Target, Suppressor of fused-like domain-containing protein from Flavobacteriales: MDLQSYQSTYNKKQAVGALFIEDALKKIYPNATPNFYSPHVLSFEGGEDALDGVAIYRTDHYDHLISYGMSHLYYNEEAISGEYSKWGFEFSFRVKPSAKDHGEDPFWAINVLQNLGRFVYETKIYFDEFQFMPLGGTIRQDTDNDIVGIIFIKDPELGEIETPHGKVKFLQIIGINSSTLKSLENEPSYPHIKAVVQEIKQNNPQFICVV

Starting nanobody, numbered sequentially along the chain: QVQLQESGGGLVQAGGSLTLSCAVSGLTDNINAVGWFRQAPGKEREFVAAINWNSGRTYYTDSVKGRFTISRDNAKNTVFLQMNSLKPEDTAVYYCAAQLLGGIYAPDPLDAYDYWGQGTQVTVSS

The predicted pose of the binder on its target:
């Protein structure tokens, strides 16, 4: 998209990048309105949180969290020349509601996304498909769970989208248990990671995290 | 064990172009990303660009976007940094570095990369 087309299509008050993320989710959840959570002070106003928002789409089987802040969210004429929108991705995370949530949205999962985003901004290390990482503890501390690591894949429903600011990949977070993490650490190769993902997919094709 | 060897540095006039190469050898199945860093005299080493080993996706620091291109050859054991529209401010020793799978929790970018080359000098004259 050239600058003139951008200026004629969008105004400076529109969250241009965020609109494209919202539109991608509308294709999957056409009748849903997400609960949207943002920090008190946004990043462009000097806020310390990595993500300016997390949208939560409640379904019959899981809550679907989408991050807003790893890509260029707002009107930005300087961003129209980029192949990838800022970091080039947003996080996608599917979690199963539990009684410990007491009917509320999974704030523990919002915190997971904020921590992962902060890591990227502080280290400049890009996340991508078939990477794994230890979490340094369980993914959710107020339950008795053994999810201590994660794998990233391209979201099987959302994939990658084009925006005026460049491409945005949706990186699905897969929770992994301690035995799986130890196995991957012992042999940290792409063929092994891909095999682990295929094993998980057999019984959990949407990669819903249960904690 | 991964080994990295940079080449292609040299003297170039402002506005000119230069291509750096990073030969990657050893146990390459464990590589997550390869990046370029640079260190100007009296300054800290800074991130320049990175390429994801599996997908080929790239990231650039703001000061080089549109001027530098990181790429990987079809054999996937050599990473290039094509530097165009060079400025005197680009003068530095350029380092190639590799990050391994499963080792990305370090808060400092320099600690997050596990293997480093010896560096190659790029000097941009006015």

All structures and binding outcomes here are computed, not measured.

Round 1. In the binder, Asn54 (CDR2) rests against target Tyr190, while Leu101 (CDR3) contacts target Gln131, Pro188, Ser189, Tyr190 and Ile193. Would N54R+L101A be worth keeping?

Prediction: No, binding is expected to decline, and the starting design remains the running best. No reliable complex emerges. Shortening the leucine probably sacrifices hydrophobic contact, though either change could be responsible.

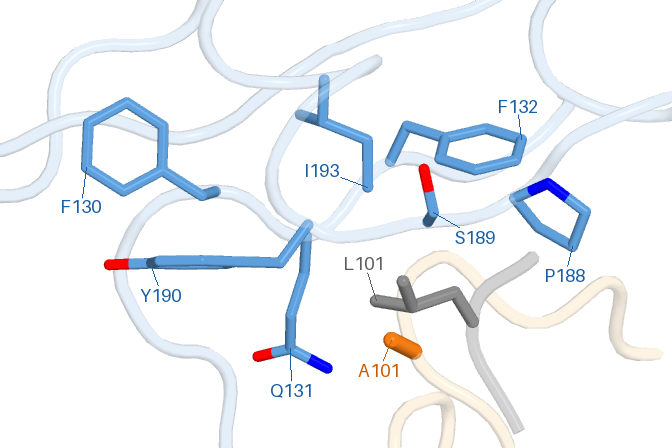
L101A near target Gln131, Tyr190 and Ile193, with the old side chain gray, the new one orange and target residues blue. Only one of the repeated predictions is pictured each time, with dashes for its possible hydrogen bonds; a bond that most other predictions lack is treated as absent in the text.

Round 2. Binder Ile104, in CDR3, only grazes target Phe119. Is I104P tolerated without loss of affinity?

Prediction: Yes, modelled affinity even improves, making this the running best. Pro104 settles against target Ile125, perhaps helped by proline's stiffening of the loop. Binder Asp29 gains a backbone hydrogen bond with target Tyr190 and contact with Pro191. Binder Arg57 no longer sits near the like-charged target Lys169, although the binder's Asn32 and Asn52 lose some packing.

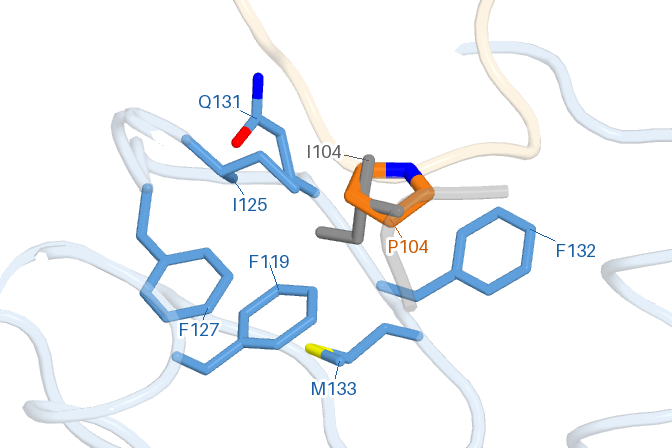
I104P with target Phe119, Ile125 and Phe127.

Round 3. Binder Thr58 (CDR2) brushes target Glu83 and Tyr84, and binder Tyr105 (CDR3) shares a backbone hydrogen bond with target Tyr126. Following T58V+Y105T, how does the binder compare with the running best?

Prediction: It is expected to bind worse, and its placement becomes uncertain. A branched threonine might disturb the backbone pairing, but its effect cannot be separated from the valine's.

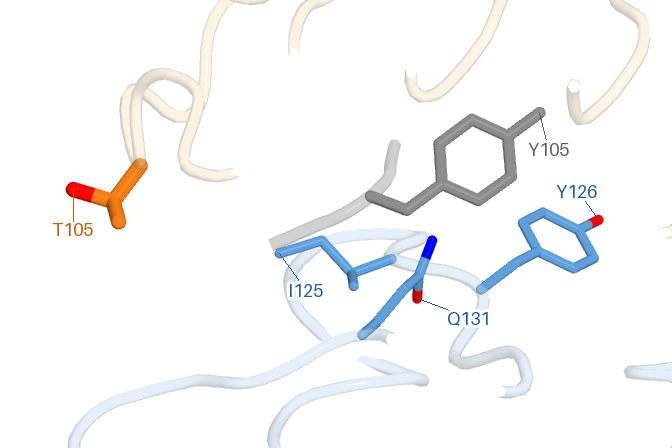
Y105T laid onto the earlier pose, beside target Ile125, Tyr126 and Gln131.

Round 4. Binder Asn32 (CDR1) hydrogen-bonds to target Gln131 and Tyr190, while binder Gly102 (CDR3) skims target Phe132 and Pro188. Would adopting N32D+G102Y help binding?

Prediction: No, computed binding declines sharply, with no dependable bound arrangement. Aspartate cannot donate hydrogen bonds as the amide can, and tyrosine may not fit where glycine does. Either could explain the loss.

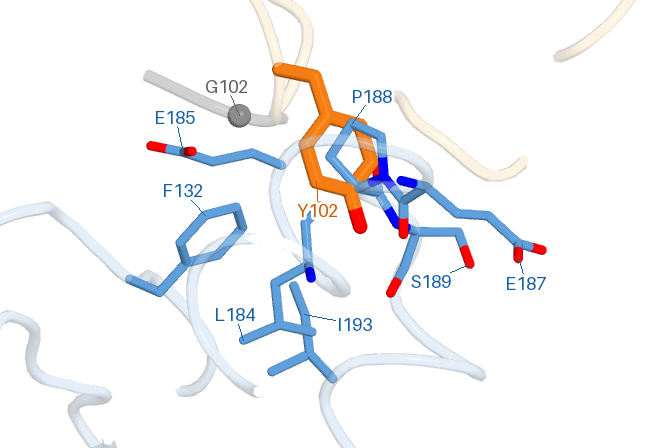
G102Y laid onto the earlier pose, near target Phe132, Pro188 and Ile193.

Round 5. Binder Asn30 (CDR1) lightly contacts target Pro188 and Ser189, and binder Leu101 nestles among these, Tyr190 and Ile193. Is N30V+L101V tolerated without loss of affinity?

Prediction: No, predicted affinity is lost, and the new contacts are unresolved. Valine is hydrophobic but may be too short to replace leucine here, though position 30 could also contribute.

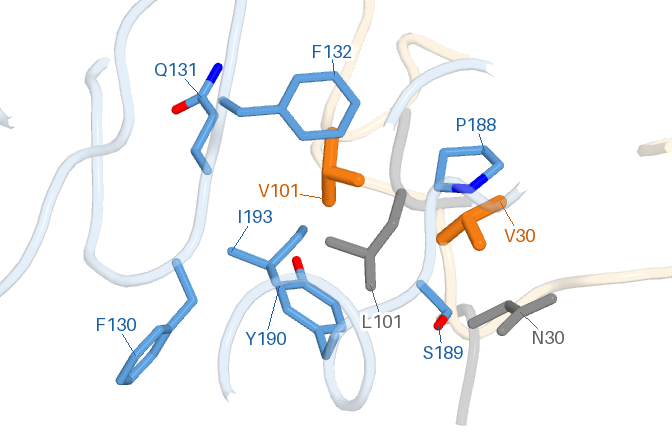
N30V+L101V with target Pro188, Ser189, Tyr190 and Ile193.

Round 6. Binder Asp29 (CDR1) pairs its backbone with that of target Tyr190 and leans on Pro191. Binder Asn52 (CDR2) just reaches target Asp128, Gln131 and Tyr190. How does D29Y+N52G compare with the running best?

Prediction: It is expected to bind far worse and cannot be placed reliably. The bulky ring might displace CDR1, or glycine might loosen CDR2.

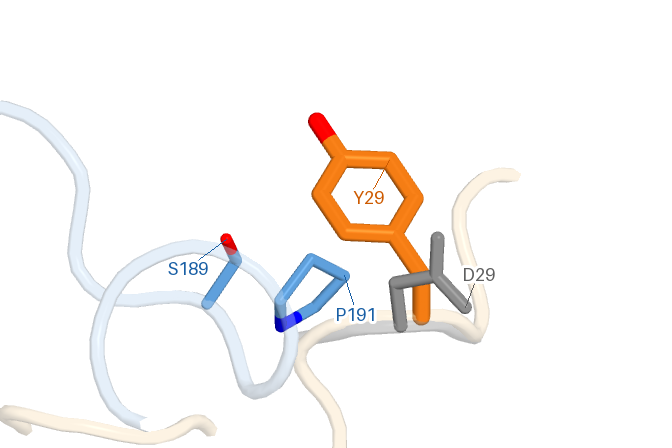
D29Y laid onto the earlier pose, beside target Ser189 and Pro191.

Round 7. Binder Asn54 lies against target Tyr190. Would N54G be worth keeping?

Prediction: No, modelled binding declines. Glycine retains only a glancing contact with Tyr190. Binder Asn30 and Asn32 gain packing against target Pro188 and Gln131 respectively, but apparently not enough to replace a side chain against the ring.

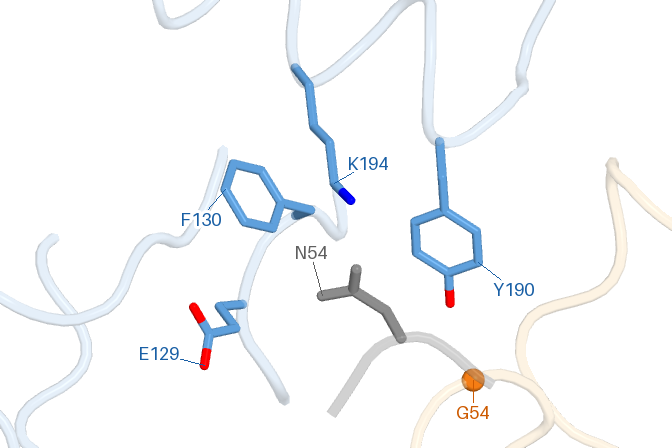
N54G with target Phe130, Tyr190 and Lys194.

Round 8. Binder Leu101 occupies the patch formed by target Pro188, Ser189, Tyr190 and Ile193. Is L101E tolerated without loss of affinity?

Prediction: No, computed affinity falls steeply, leaving no trustworthy complex. This change isolates position 101. The likely cost is stripping water from a charged carboxylate to bury it against a largely nonpolar surface.

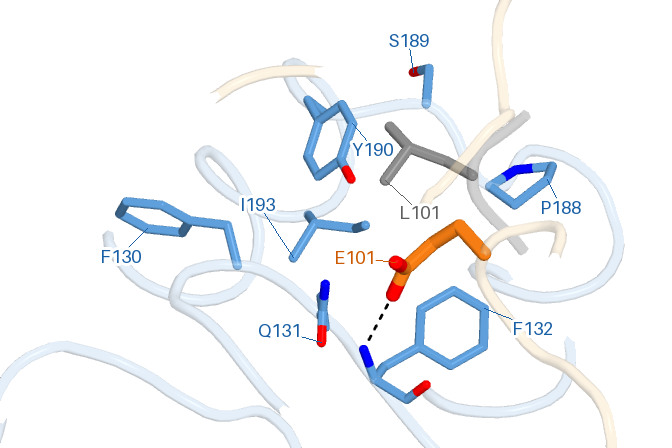
L101E among target Pro188, Ser189, Tyr190 and Ile193.

Round 9. Binder Tyr105 bonds to target Tyr126 backbone to backbone. Following Y105H, how does the binder compare with the running best?

Prediction: It is expected to bind worse, with no settled orientation. Histidine offers the same backbone atoms, so that bond alone does not explain the result. Together with round 3, this suggests that tyrosine's larger ring helps seat the loop.

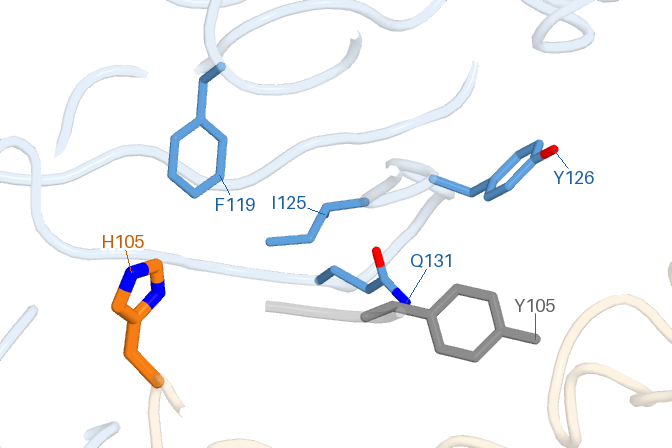
Y105H laid onto the earlier pose, near target Phe119, Tyr126 and Gln131.

Round 10. Binder Asn54 contacts target Tyr190. Binder Arg57, also in CDR2, lies against target Tyr84 and Tyr126 and hydrogen-bonds to the Trp87 backbone. Would N54V+R57W be worth adopting?

Prediction: No, predicted binding drops greatly, and the interface is undetermined. Rigid tryptophan may fail to match arginine's flexible reach, though replacing Asn54 may also hurt.

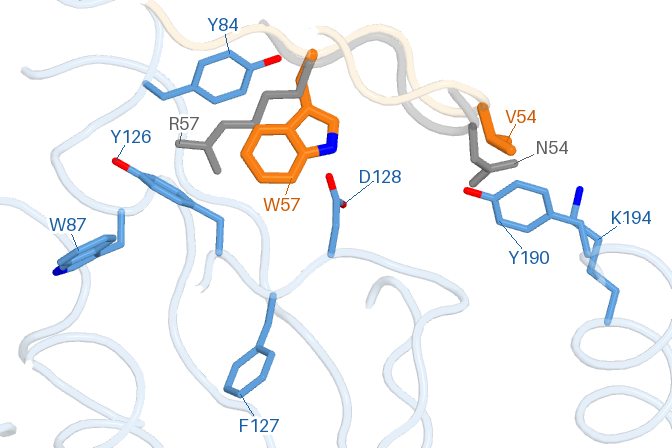
N54V+R57W laid onto the earlier pose, with target Tyr84, Trp87, Tyr126 and Tyr190.

Round 11. Binder Thr28 (CDR1) makes no lasting target contact, while binder Ala106 (CDR3) sits against target Ile125. Is T28I+A106S tolerated without loss of affinity?

Prediction: Yes, modelled affinity improves, and both changes join the running best. Ile28 still lacks a stable contact and Ser106 only brushes Ile125, so their own contacts do not explain the gain. The effect may be indirect, since binder Trp53 now meets target Tyr190 and binder Pro107 meets target Thr123.

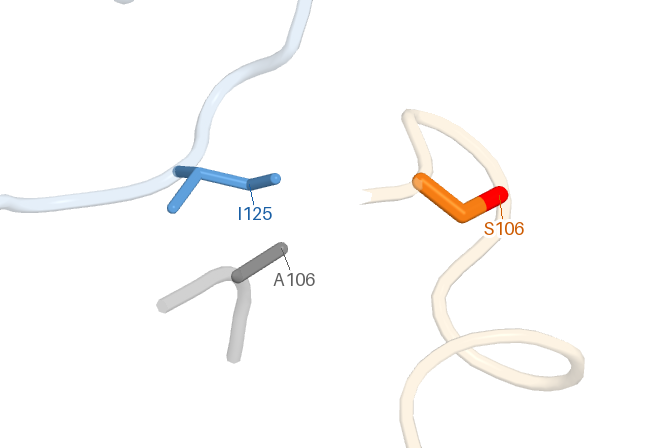
A106S beside target Ile125, with the old binder laid onto the new pose.

Round 12. Binder Asp29 holds the backbone of target Tyr190 and touches Pro191, whereas binder Pro109 (CDR3) has no persistent partner. Following D29N+P109G, how does the binder compare with the running best?

Prediction: It is expected to bind far better and becomes the running best. Asn29 keeps the same contacts, and Gly109 makes no consistent ones. Binder Ile31 gains a backbone hydrogen bond to target Tyr190, binder Tyr105 shifts from target Phe119 and Met133 to Phe127 and Gln131, and binder Pro107 leaves target Thr123. Glycine may let CDR3 settle differently, but neither change is tested alone.

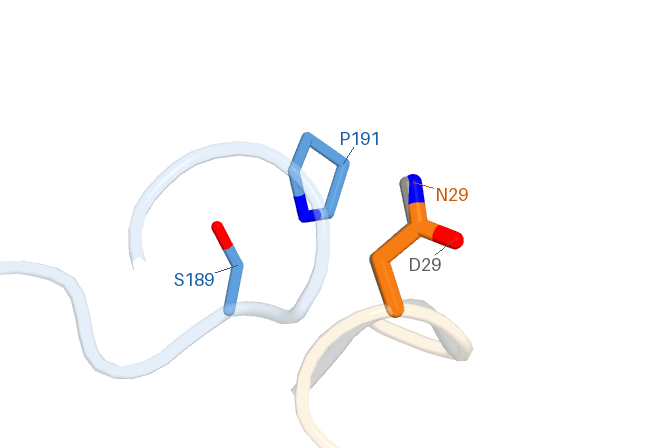
D29N beside target Ser189 and Pro191.

Round 13. Binder Asn29 engages target Tyr190 and Pro191, and binder Asn32 hydrogen-bonds to target Gln131. Would N29D+N32L be worth keeping?

Prediction: Yes, computed binding improves, and this becomes the running best. The restored Asp29 keeps those contacts, while Leu32 trades the hydrogen bond for packing against Gln131. Binder Asn54 and Thr58 gain hydrogen bonds to target Lys194 and Glu83 respectively, and binder Pro104 regains target Ile125. These gains may outweigh losing the Ile31 bond and binder Tyr105's contacts with target Phe127 and Phe132. Asparagine at position 29 thus seems dispensable.

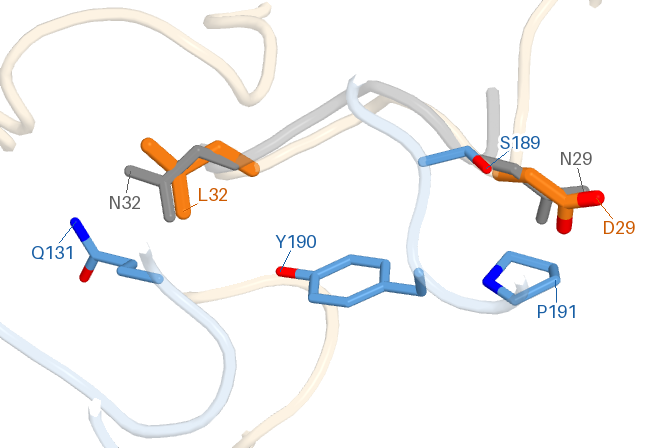
N29D+N32L with target Gln131, Tyr190 and Pro191.

Round 14. Binder Asn30 rests on target Ser189, and binder Leu101 still spans target Pro188, Ser189, Tyr190 and Ile193. Is N30S+L101A tolerated without loss of affinity?

Prediction: No, the expected loss is large. Ser30 hardly reaches Ser189, and Ala101 retains only Tyr190. Binder Leu32 and Thr58 also lose their contacts with target Gln131 and Glu83. An underfilled patch fits the earlier leucine replacements, though N30S may share the blame.

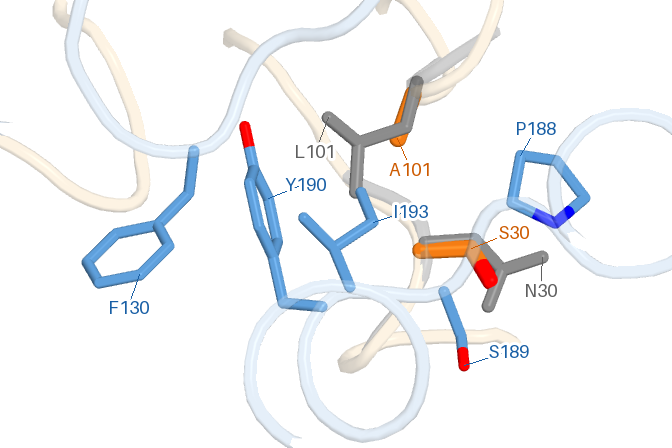
N30S+L101A with target Pro188, Ser189, Tyr190 and Ile193.

Round 15. Binder Arg57 contacts target Tyr84, Tyr126 and the Trp87 backbone. Following R57Y, how does the binder compare with the running best?

Prediction: It is expected to bind worse. Tyr57 touches target Tyr84, Gly88 and Lys169 and hydrogen-bonds to Glu160 and the Gly88 backbone, while binder Thr58 adds a backbone bond to target Tyr84. The lost Tyr126 and Trp87 interactions, or arginine's charge, may matter more than these additions.

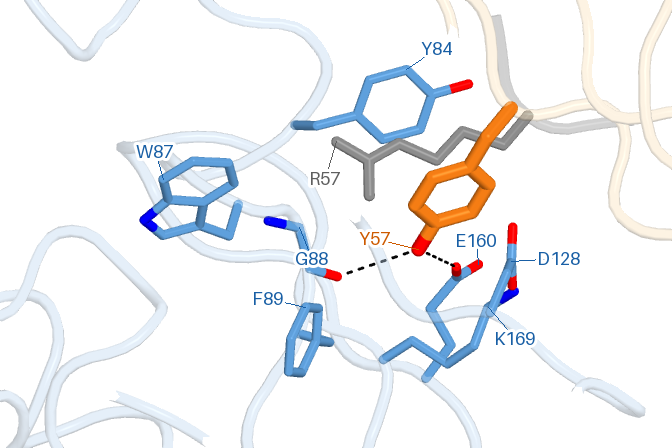
R57Y with target Tyr84, Gly88, Glu160 and Lys169.

Round 16. Binder Arg57 engages target Tyr84, Trp87 and Tyr126, while binder Leu101 fills the patch beside target Tyr190. Would R57I+L101S be worth keeping?

Prediction: No, modelled binding declines severely, and no credible complex is found. Isoleucine cannot supply arginine's hydrogen bond, and serine is small and polar, so both sites may be weakened.

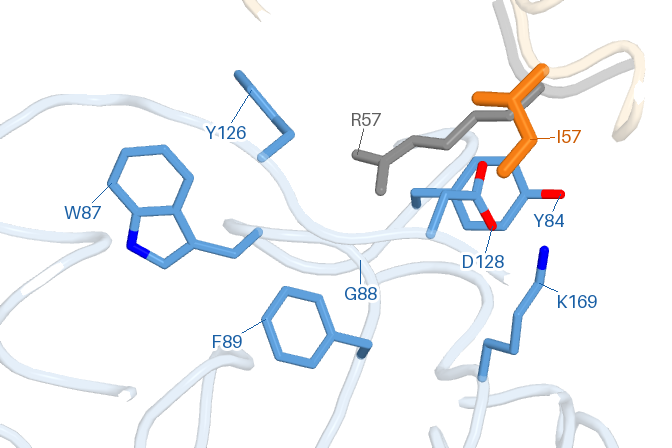
R57I with target Tyr84, Trp87 and Tyr126.

The overall best design carries T28I+N32L+I104P+A106S+P109G. It has a confidently modelled interface and is predicted to bind far better than the start.

Its sequence: QVQLQESGGGLVQAGGSLTLSCAVSGLIDNILAVGWFRQAPGKEREFVAAINWNSGRTYYTDSVKGRFTISRDNAKNTVFLQMNSLKPEDTAVYYCAAQLLGGPYSPDGLDAYDYWGQGTQVTVSS

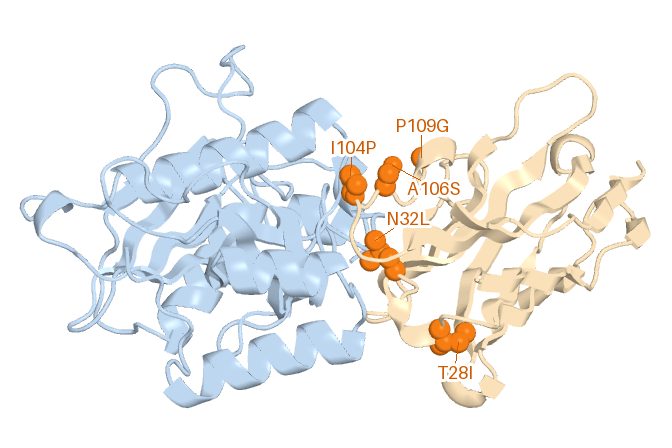
The whole final complex, with the target pale blue, the binder pale orange and side chains that differ from the start as orange spheres.

For this target, the predictions favor leucine at binder position 101, filling the patch of target Pro188, Ser189, Tyr190 and Ile193, and arginine at binder position 57, reaching target Tyr84, Trp87 and Tyr126. Single changes also support binder Pro104 against target Ile125, binder Tyr105 beside target Tyr126, and binder Asn54 against target Tyr190.

Binder position 29 bonds through its backbone and accepts aspartate or asparagine. The binder's Leu32, against target Gln131, is favored only as part of a pair of changes, as are its Ile28, Ser106 and Gly109, which may act through loop shape. The predictions argue against charge or shorter side chains at 101, aromatic or branched replacements at 57, smaller residues at 105, and glycine at 54.